Q: The target is an HDOD domain-containing protein from Ferrimicrobium sp.

Target sequence: MDLISVEDINQRIEVLEASHAVATRLLALVERDDVGAREVATVLSADPVLVQRIMRMANSAYYGTGGRVRELHAAIAILGFDAVKSLALTSFVEGTGTITPQDWEHSITSAVGAAEVARMIGADQQQAFSLALLHDIGEAVIASLDSTFHELLTNRRAVPLTADGELTMLAVERKRYGLHHAAIGADMLESWNFHPDLVQAVAQHHTPKGSLSRTHAALVDGDRIAHLITCGLSIDQIRETPMVLLPHYVDDARLAGVMANVQARSAAMIADLF

Starting binder: SEVEAVVEQFRELRISIEGLDPENPDVKAKMAAADPLLTKIEKYLEKNNDPDNPTVQFLQGYVKFFRPADKLLRQ

This is the structural model for those sequences.
Amino acid sequence: MDLISVEDINQRIEVLEASHAVATRLLALVERDDVGAREVATVLSADPVLVQRIMRMANSAYYGTGGRVRELHAAIAILGFDAVKSLALTSFVEGTGTITPQDWEHSITSAVGAAEVARMIGADQQQAFSLALLHDIGEAVIASLDSTFHELLTNRRAVPLTADGELTMLAVERKRYGLHHAAIGADMLESWNFHPDLVQAVAQHHTPKGSLSRTHAALVDGDRIAHLITCGLSIDQIRETPMVLLPHYVDDARLAGVMANVQARSAAMIADLF
Amino acid sequence: SEVEAVVEQFRELRISIEGLDPENPDVKAKMAAADPLLTKIEKYLEKNNDPDNPTVQFLQGYVKFFRPADKLLRQ
């Protein structure tokens, strides 16, 4: 009954890594304490699509640079190595054509939301932002192997996030692929030598049994905020929707303001990125 | 309301089978019970299609996700 096996998934990950040597080389480089933005820029210059993405993000209204960043090493310094790493890893999968504009909008909105929650709870904002950019990378791997998966992703994002919706999506993935996307994403991050706390944050971003870390809390809440923004309901309608998963660290009184701020700031990044 | 009770029954059903063996006869029976619940929601929407009604908006999205998902889970 399974169309795709765990072995098929693992083989796909290996092929993606082999086909994106620049991103793999970047990962090894940025682990060093003595690396500078110019050394990183040299490695990136071999991938003009990734360079363009980095330049556009650094010039987006989100960073407030007035569109004045002209040099790659300056863009890297503005974004920071964590965000550049996440963009490079996302480029692994983007080359397969499996990352849609809607996927990018969700990832960016989640990243902005995670950074906002991190600011509120005293967590590392750059780490939360960068991890949230990658948190659904396992979905893109599934989509590269099963073209019918996009319909489920599209439908999932059109509704408010609820516990039954989360559980149903993970059950569908387990049934068809043997693993769900959060487990696949966690396995990928582990193979890329991410800290175990970050690997577990991605593994458990849909069904947390409490907070593993402040970065995990920010990731979960950022993802929930992104879903609330994209579901098309007003704040009053959200409050009337039973079983909606609300961000845990955003008080009811603040929720509308946080959603509006995250929506405006993510839109500023998205508009300049494409 | 009657349709809200149906949605709650469907939610309880989905939560009750989470993580359980799909080959267990009781789990299979619960999975089969999902179809009539979704059908009731779909019939409600045939009669109640006001695009400005928040319940209709929610239920339209709900069915759009859960009907294909239920179909996949039963393959």

A: All structures and outcomes here are predictions, with no binding measurements behind them.

Q: What happens when the binder's phenylalanine 58 goes to valine, tyrosine 62 to glutamine and phenylalanine 65 to methionine?

A: The variant ranks far lower, so the start remains the working design. In the start, on helix 3, Phe58 rests against the target's Pro160 and Thr241, Tyr62 hydrogen-bonds to its Asp164, and Phe65 covers a patch including Gly165, Thr168 and Met169. The variant has no reliable predicted placement. Losing so much aromatic surface probably hurts, though no single substitution can be blamed.

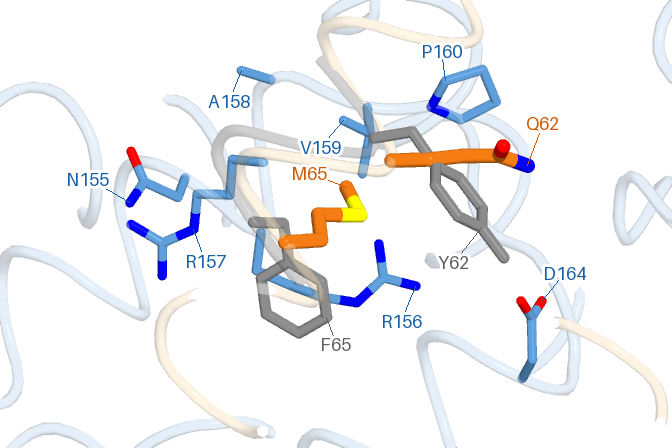
Phenylalanine 65 to methionine and tyrosine 62 to glutamine, overlaid on the earlier pose near target Asn155, Arg156 and Asp164, with old side chains gray, new ones orange and target residues blue. Each close-up shows one of several predicted models, with close polar atoms joined by dashes; a bond that most other predictions lack is treated as absent in the text.

Q: What about arginine 11 to alanine, in helix 1?

A: It ranks far higher and becomes the working design. Both side chains touch the target's Asp164 and Met243, but now binder Val7 reaches target Pro242 and binder Ile15 reaches target Ala163, while a backbone hydrogen bond from binder Leu73 to target Lys175 is lost. Arginine might seem a natural partner for aspartate, yet its bulk may keep helix 1 from settling closely.

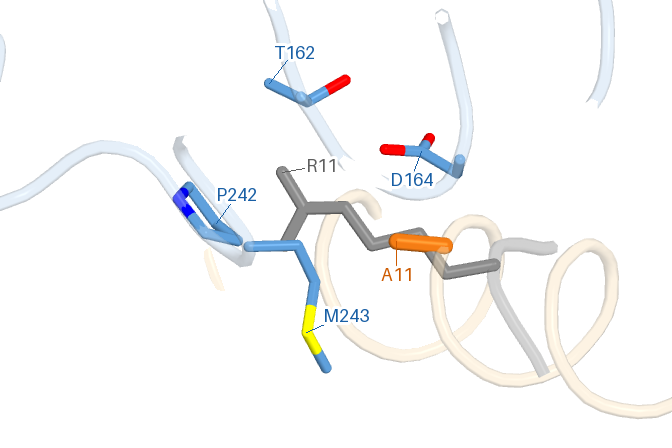
Arginine 11 to alanine, beside target Asp164, Pro242 and Met243.

Q: And alanine 69 to glycine, in helix 3?

A: That ranks far lower. Ala69 only grazes the target's Thr168 and Val172, yet with glycine the binder cannot be placed with confidence. Such light contact hardly explains the drop; glycine's flexibility may destabilize the helix.

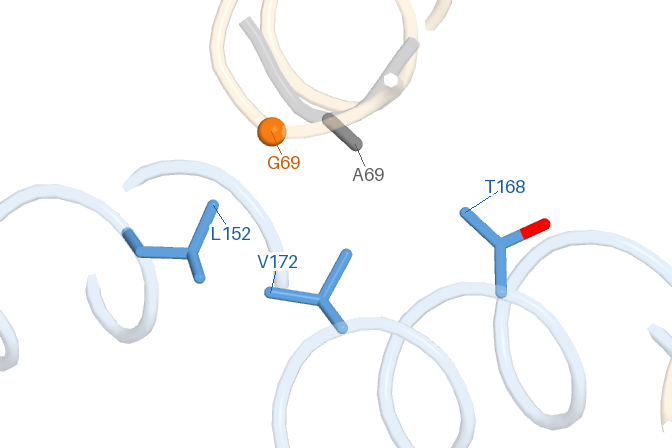
Alanine 69 to glycine, overlaid on the earlier pose near target Thr168 and Val172.

Q: How does phenylalanine 10 to valine fare?

A: It falls far below the working design. Phe10, in helix 1, just brushes the target's Asp164, and the valine variant has no dependable binding arrangement. The ring may support the binder's own fold, though the target contacts cannot show that.

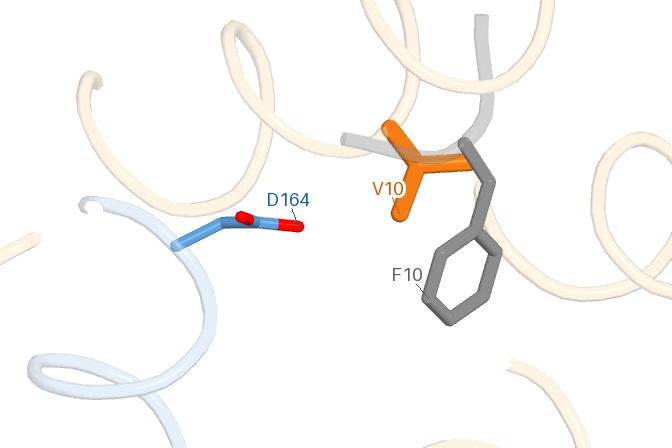
Phenylalanine 10 to valine, near target Asp164.

Q: What does leucine 73 to tryptophan do?

A: The variant ranks far lower. Leu73, near the end of helix 3, fits against the target's Ala171 and Val172, and with tryptophan no convincing complex emerges. The double ring is probably too large for this small hydrophobic patch.

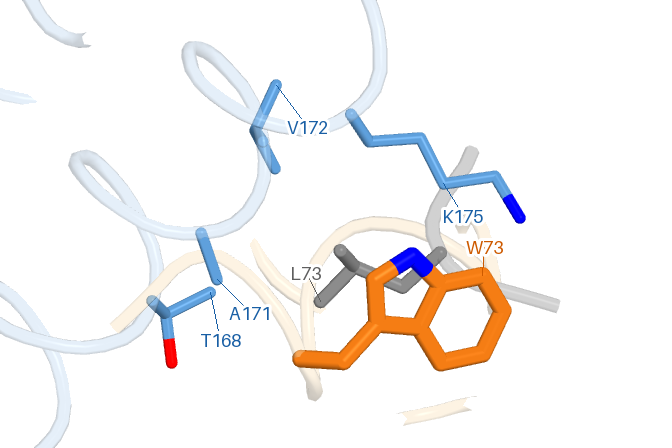
Leucine 73 to tryptophan, overlaid on the earlier pose near target Ala171, Val172 and Lys175.

Q: And leucine 73 to tyrosine?

A: This also ranks far lower, and Leu73 stays. The fit against the target's Ala171 and Val172 again gives way to an uncertain placement. Tyrosine is smaller than tryptophan, which suggests that even a single rigid ring suits this spot poorly.

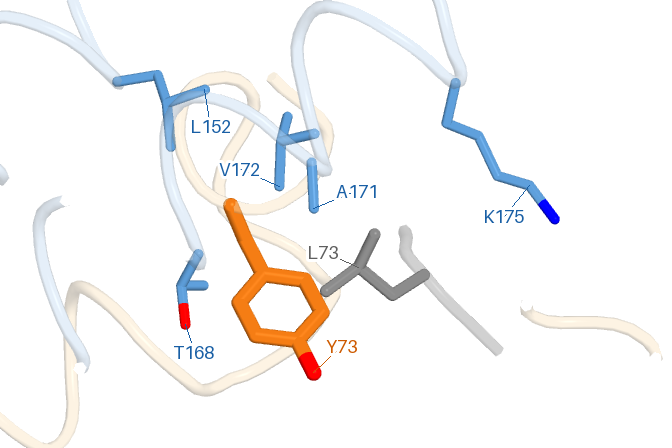
Leucine 73 to tyrosine, overlaid on the earlier pose near target Ala171, Val172 and Lys175.

Q: Suppose isoleucine 15 goes to glutamate, phenylalanine 58 to valine and leucine 73 to aspartate?

A: Together they rank far lower. In the working design, Ile15 of helix 1 lies against the target's Ala163, Asp164 and Leu167, Phe58 against its Pro160 and Thr241, and Leu73 against its Ala171 and Val172. The variant has no trustworthy pose. Burying acids, one beside Asp164, is plausibly costly, as is shrinking Phe58, but the effects cannot be separated.

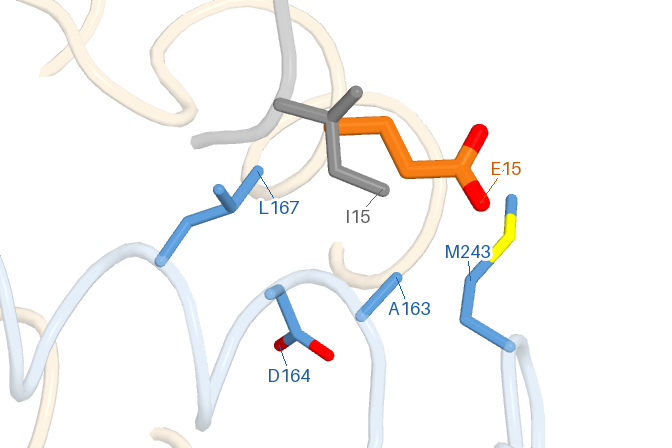
Isoleucine 15 to glutamate, overlaid on the earlier pose near target Ala163, Asp164 and Leu167.

Q: What about glutamine 57 to arginine, in helix 3?

A: It ranks higher and is carried forward alongside Ala11. Gln57 has no consistent target contact in the working design, and arginine only skims the target's Gly232. Binder Phe58 moves from target Pro160 to Leu161, and binder Phe65 picks up target Val159. The benefit may be indirect; these small shifts do not clearly explain it.

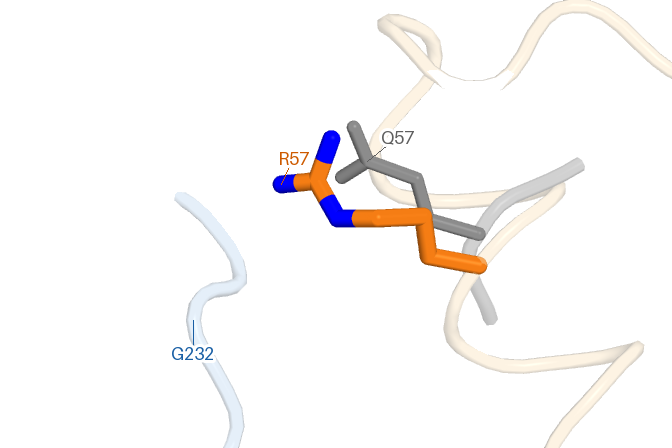
Glutamine 57 to arginine, near target Gly232.

Q: How about arginine 14 to histidine, arginine 57 to histidine and phenylalanine 58 to leucine?

A: That combination ranks far lower. Arg14, in helix 1, hydrogen-bonds to the target's Thr168, whereas His14 bonds to its Asp164. His57 stays in marginal contact, and Leu58 keeps target Thr241 but trades Leu161 and Leu233 for Pro160. The binder shifts, losing its Glu18 salt bridge to target Arg174 and its Ile15 contact with target Met243. Those losses may outweigh the relief of moving binder Glu4 away from the like-charged target Glu240, but no one substitution is shown to be responsible.

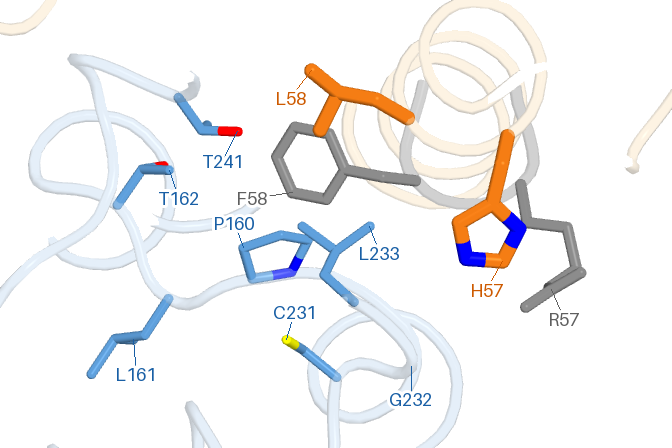
Phenylalanine 58 to leucine and arginine 57 to histidine, near target Pro160, Gly232, Leu233 and Thr241.

Q: What comes of alanine 11 to methionine, glutamate 12 to isoleucine and leucine 73 to phenylalanine?

A: The variant ranks far lower. Binder Ala11 and Glu12 both touch the target's Met243, and Leu73 meets its Ala171, Val172 and Lys175; after the substitutions, no clear binding mode is predicted. Bulk at 11 and a ring at 73 are both suspects given the earlier variants, though neither is isolated here.

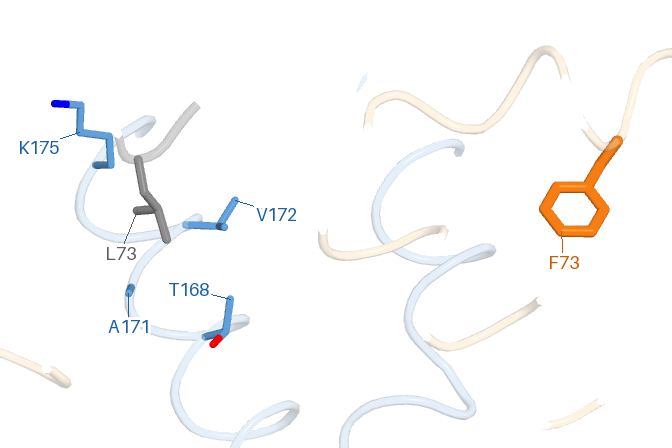
Leucine 73 to phenylalanine, overlaid on the earlier pose near target Ala171, Val172 and Lys175.

Q: And proline 68 to phenylalanine, in helix 3?

A: It ranks about the same, so the working design is unchanged. Pro68 makes no lasting target contact, while phenylalanine reaches the target's Thr148, Glu151 and Leu152. Binder Phe58 and Phe65 change some partners, and binder Gln75 loses a backbone hydrogen bond to target Lys175. Gains and losses may cancel.

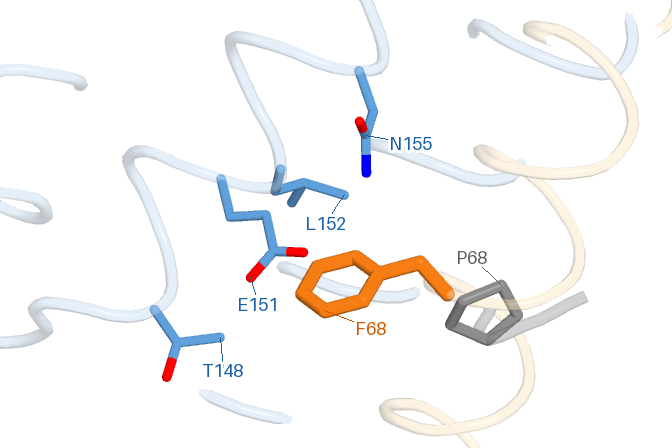
Proline 68 to phenylalanine, beside target Thr148, Glu151 and Leu152.

Q: What if proline 68 to phenylalanine comes with phenylalanine 10 to tyrosine and glutamate 12 to arginine?

A: This variant ranks higher, and all three substitutions enter the working design. Phe68 covers the same patch, Tyr10 touches the target's Asp164 as lightly as Phe10 does, and Arg12 gives up the contact with target Met243. Binder Phe65 gains target Leu152, binder Leu72 gains target Thr148, and binder Leu73 regains its backbone hydrogen bond to target Lys175. Since Phe68 alone is neutral, one or both helix 1 substitutions probably matter, perhaps in concert with it.

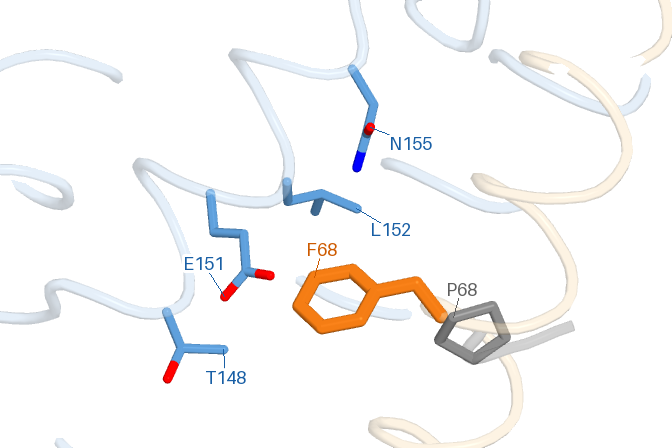
Proline 68 to phenylalanine in the combined variant, beside target Thr148, Glu151 and Leu152.

Q: How does tyrosine 62 to phenylalanine compare?

A: It ranks lower. Tyr62 both hydrogen-bonds to the target's Asp164 and presses against it, while phenylalanine scarcely reaches it. Only the hydroxyl is removed, so the missing hydrogen bond is the likely cause.

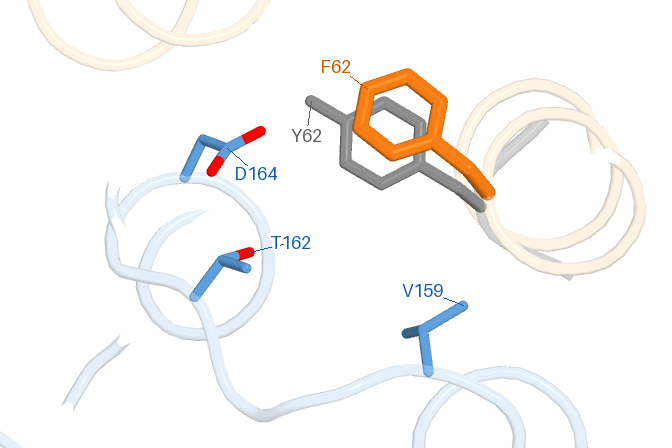
Tyrosine 62 to phenylalanine, near target Val159, Thr162 and Asp164.

Q: What about phenylalanine 66 to leucine, also in helix 3?

A: Leucine ranks lower. Phe66 spreads across the target's Asp164, Gly165 and Thr168, and leucine keeps only Thr168. Elsewhere, contacts form with target Pro242 and Thr162, while binder Ile15, Lys64 and Leu72 lose some packing. A flat ring probably covers the exposed backbone around Gly165 better than a branched side chain.

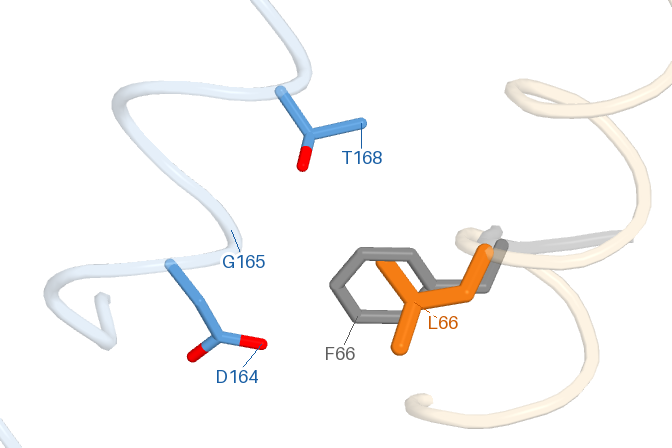
Phenylalanine 66 to leucine, beside target Asp164, Gly165 and Thr168.

Q: And phenylalanine 66 to tyrosine?

A: The ranking is essentially level, and Phe66 stays. Tyrosine keeps the contact with target Thr168 and hydrogen-bonds to Asp164 and to the backbone of Asp164 and Gly165. However, binder Arg14 loses its hydrogen bond to target Thr168, and binder Phe58 and Leu72 lose some packing. The new bonds may merely repay those losses and the cost of taking a hydroxyl out of water.

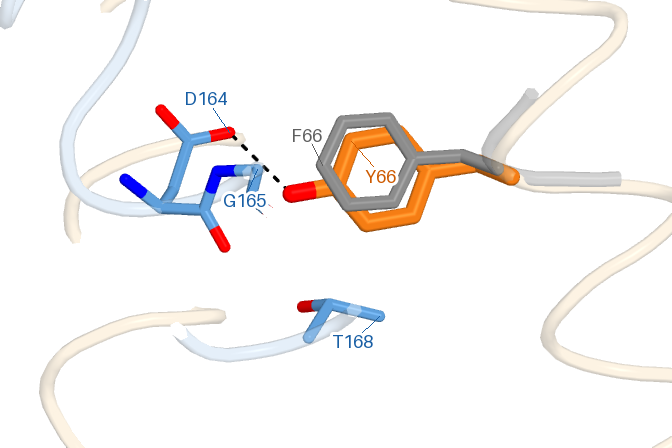
Phenylalanine 66 to tyrosine, beside target Asp164, Gly165 and Thr168.

Q: Which design ranks highest overall?

A: The working design with Tyr10, Ala11, Arg12, Arg57 and Phe68. It ranks far higher than the start, and its interface is predicted with confidence.

Final binder: SEVEAVVEQYARLRISIEGLDPENPDVKAKMAAADPLLTKIEKYLEKNNDPDNPTVRFLQGYVKFFRFADKLLRQ

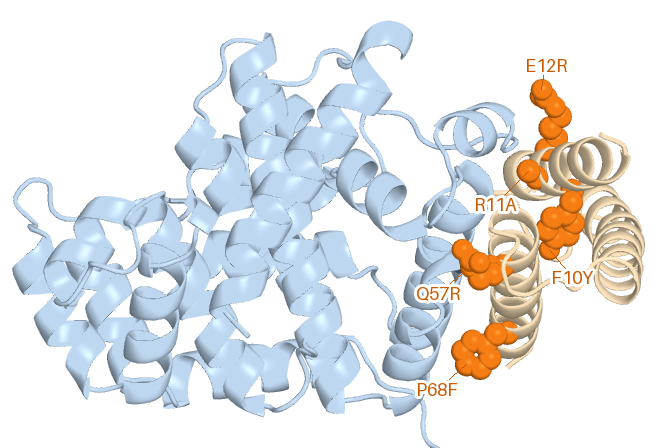
The whole final complex, with the target pale blue, the binder pale orange and side chains that differ from the start as orange spheres.

Q: What does this target want from a binder?

A: The predictions favor two helices gathered around the target's Asp164 to Val172 stretch. On binder helix 3, they favor tyrosine at 62 to bond with target Asp164, an aromatic ring at 66, alanine over glycine at 69, and leucine at 73 against target Ala171 and Val172. Binder Phe58 and Phe65 supply broad packing, though they are changed only in combinations.

On helix 1, they favor a small residue at 11 and a ring at 10. The modelled interface also uses binder Ile15 against target Leu167, Arg14 bonded to target Thr168, and the loop residue Glu18 paired with target Arg174. In the binder, Arg57 helps for unclear reasons, and Tyr10, Arg12 and Phe68 help as a set.

The predictions disfavor arginine at 11, valine at 10, removing the hydroxyl at 62, leucine at 66, glycine at 69, large rings at 73 and, less certainly, acids at 15 and 73. Added contacts alone, as with Phe68 or Tyr66, need not improve predicted binding.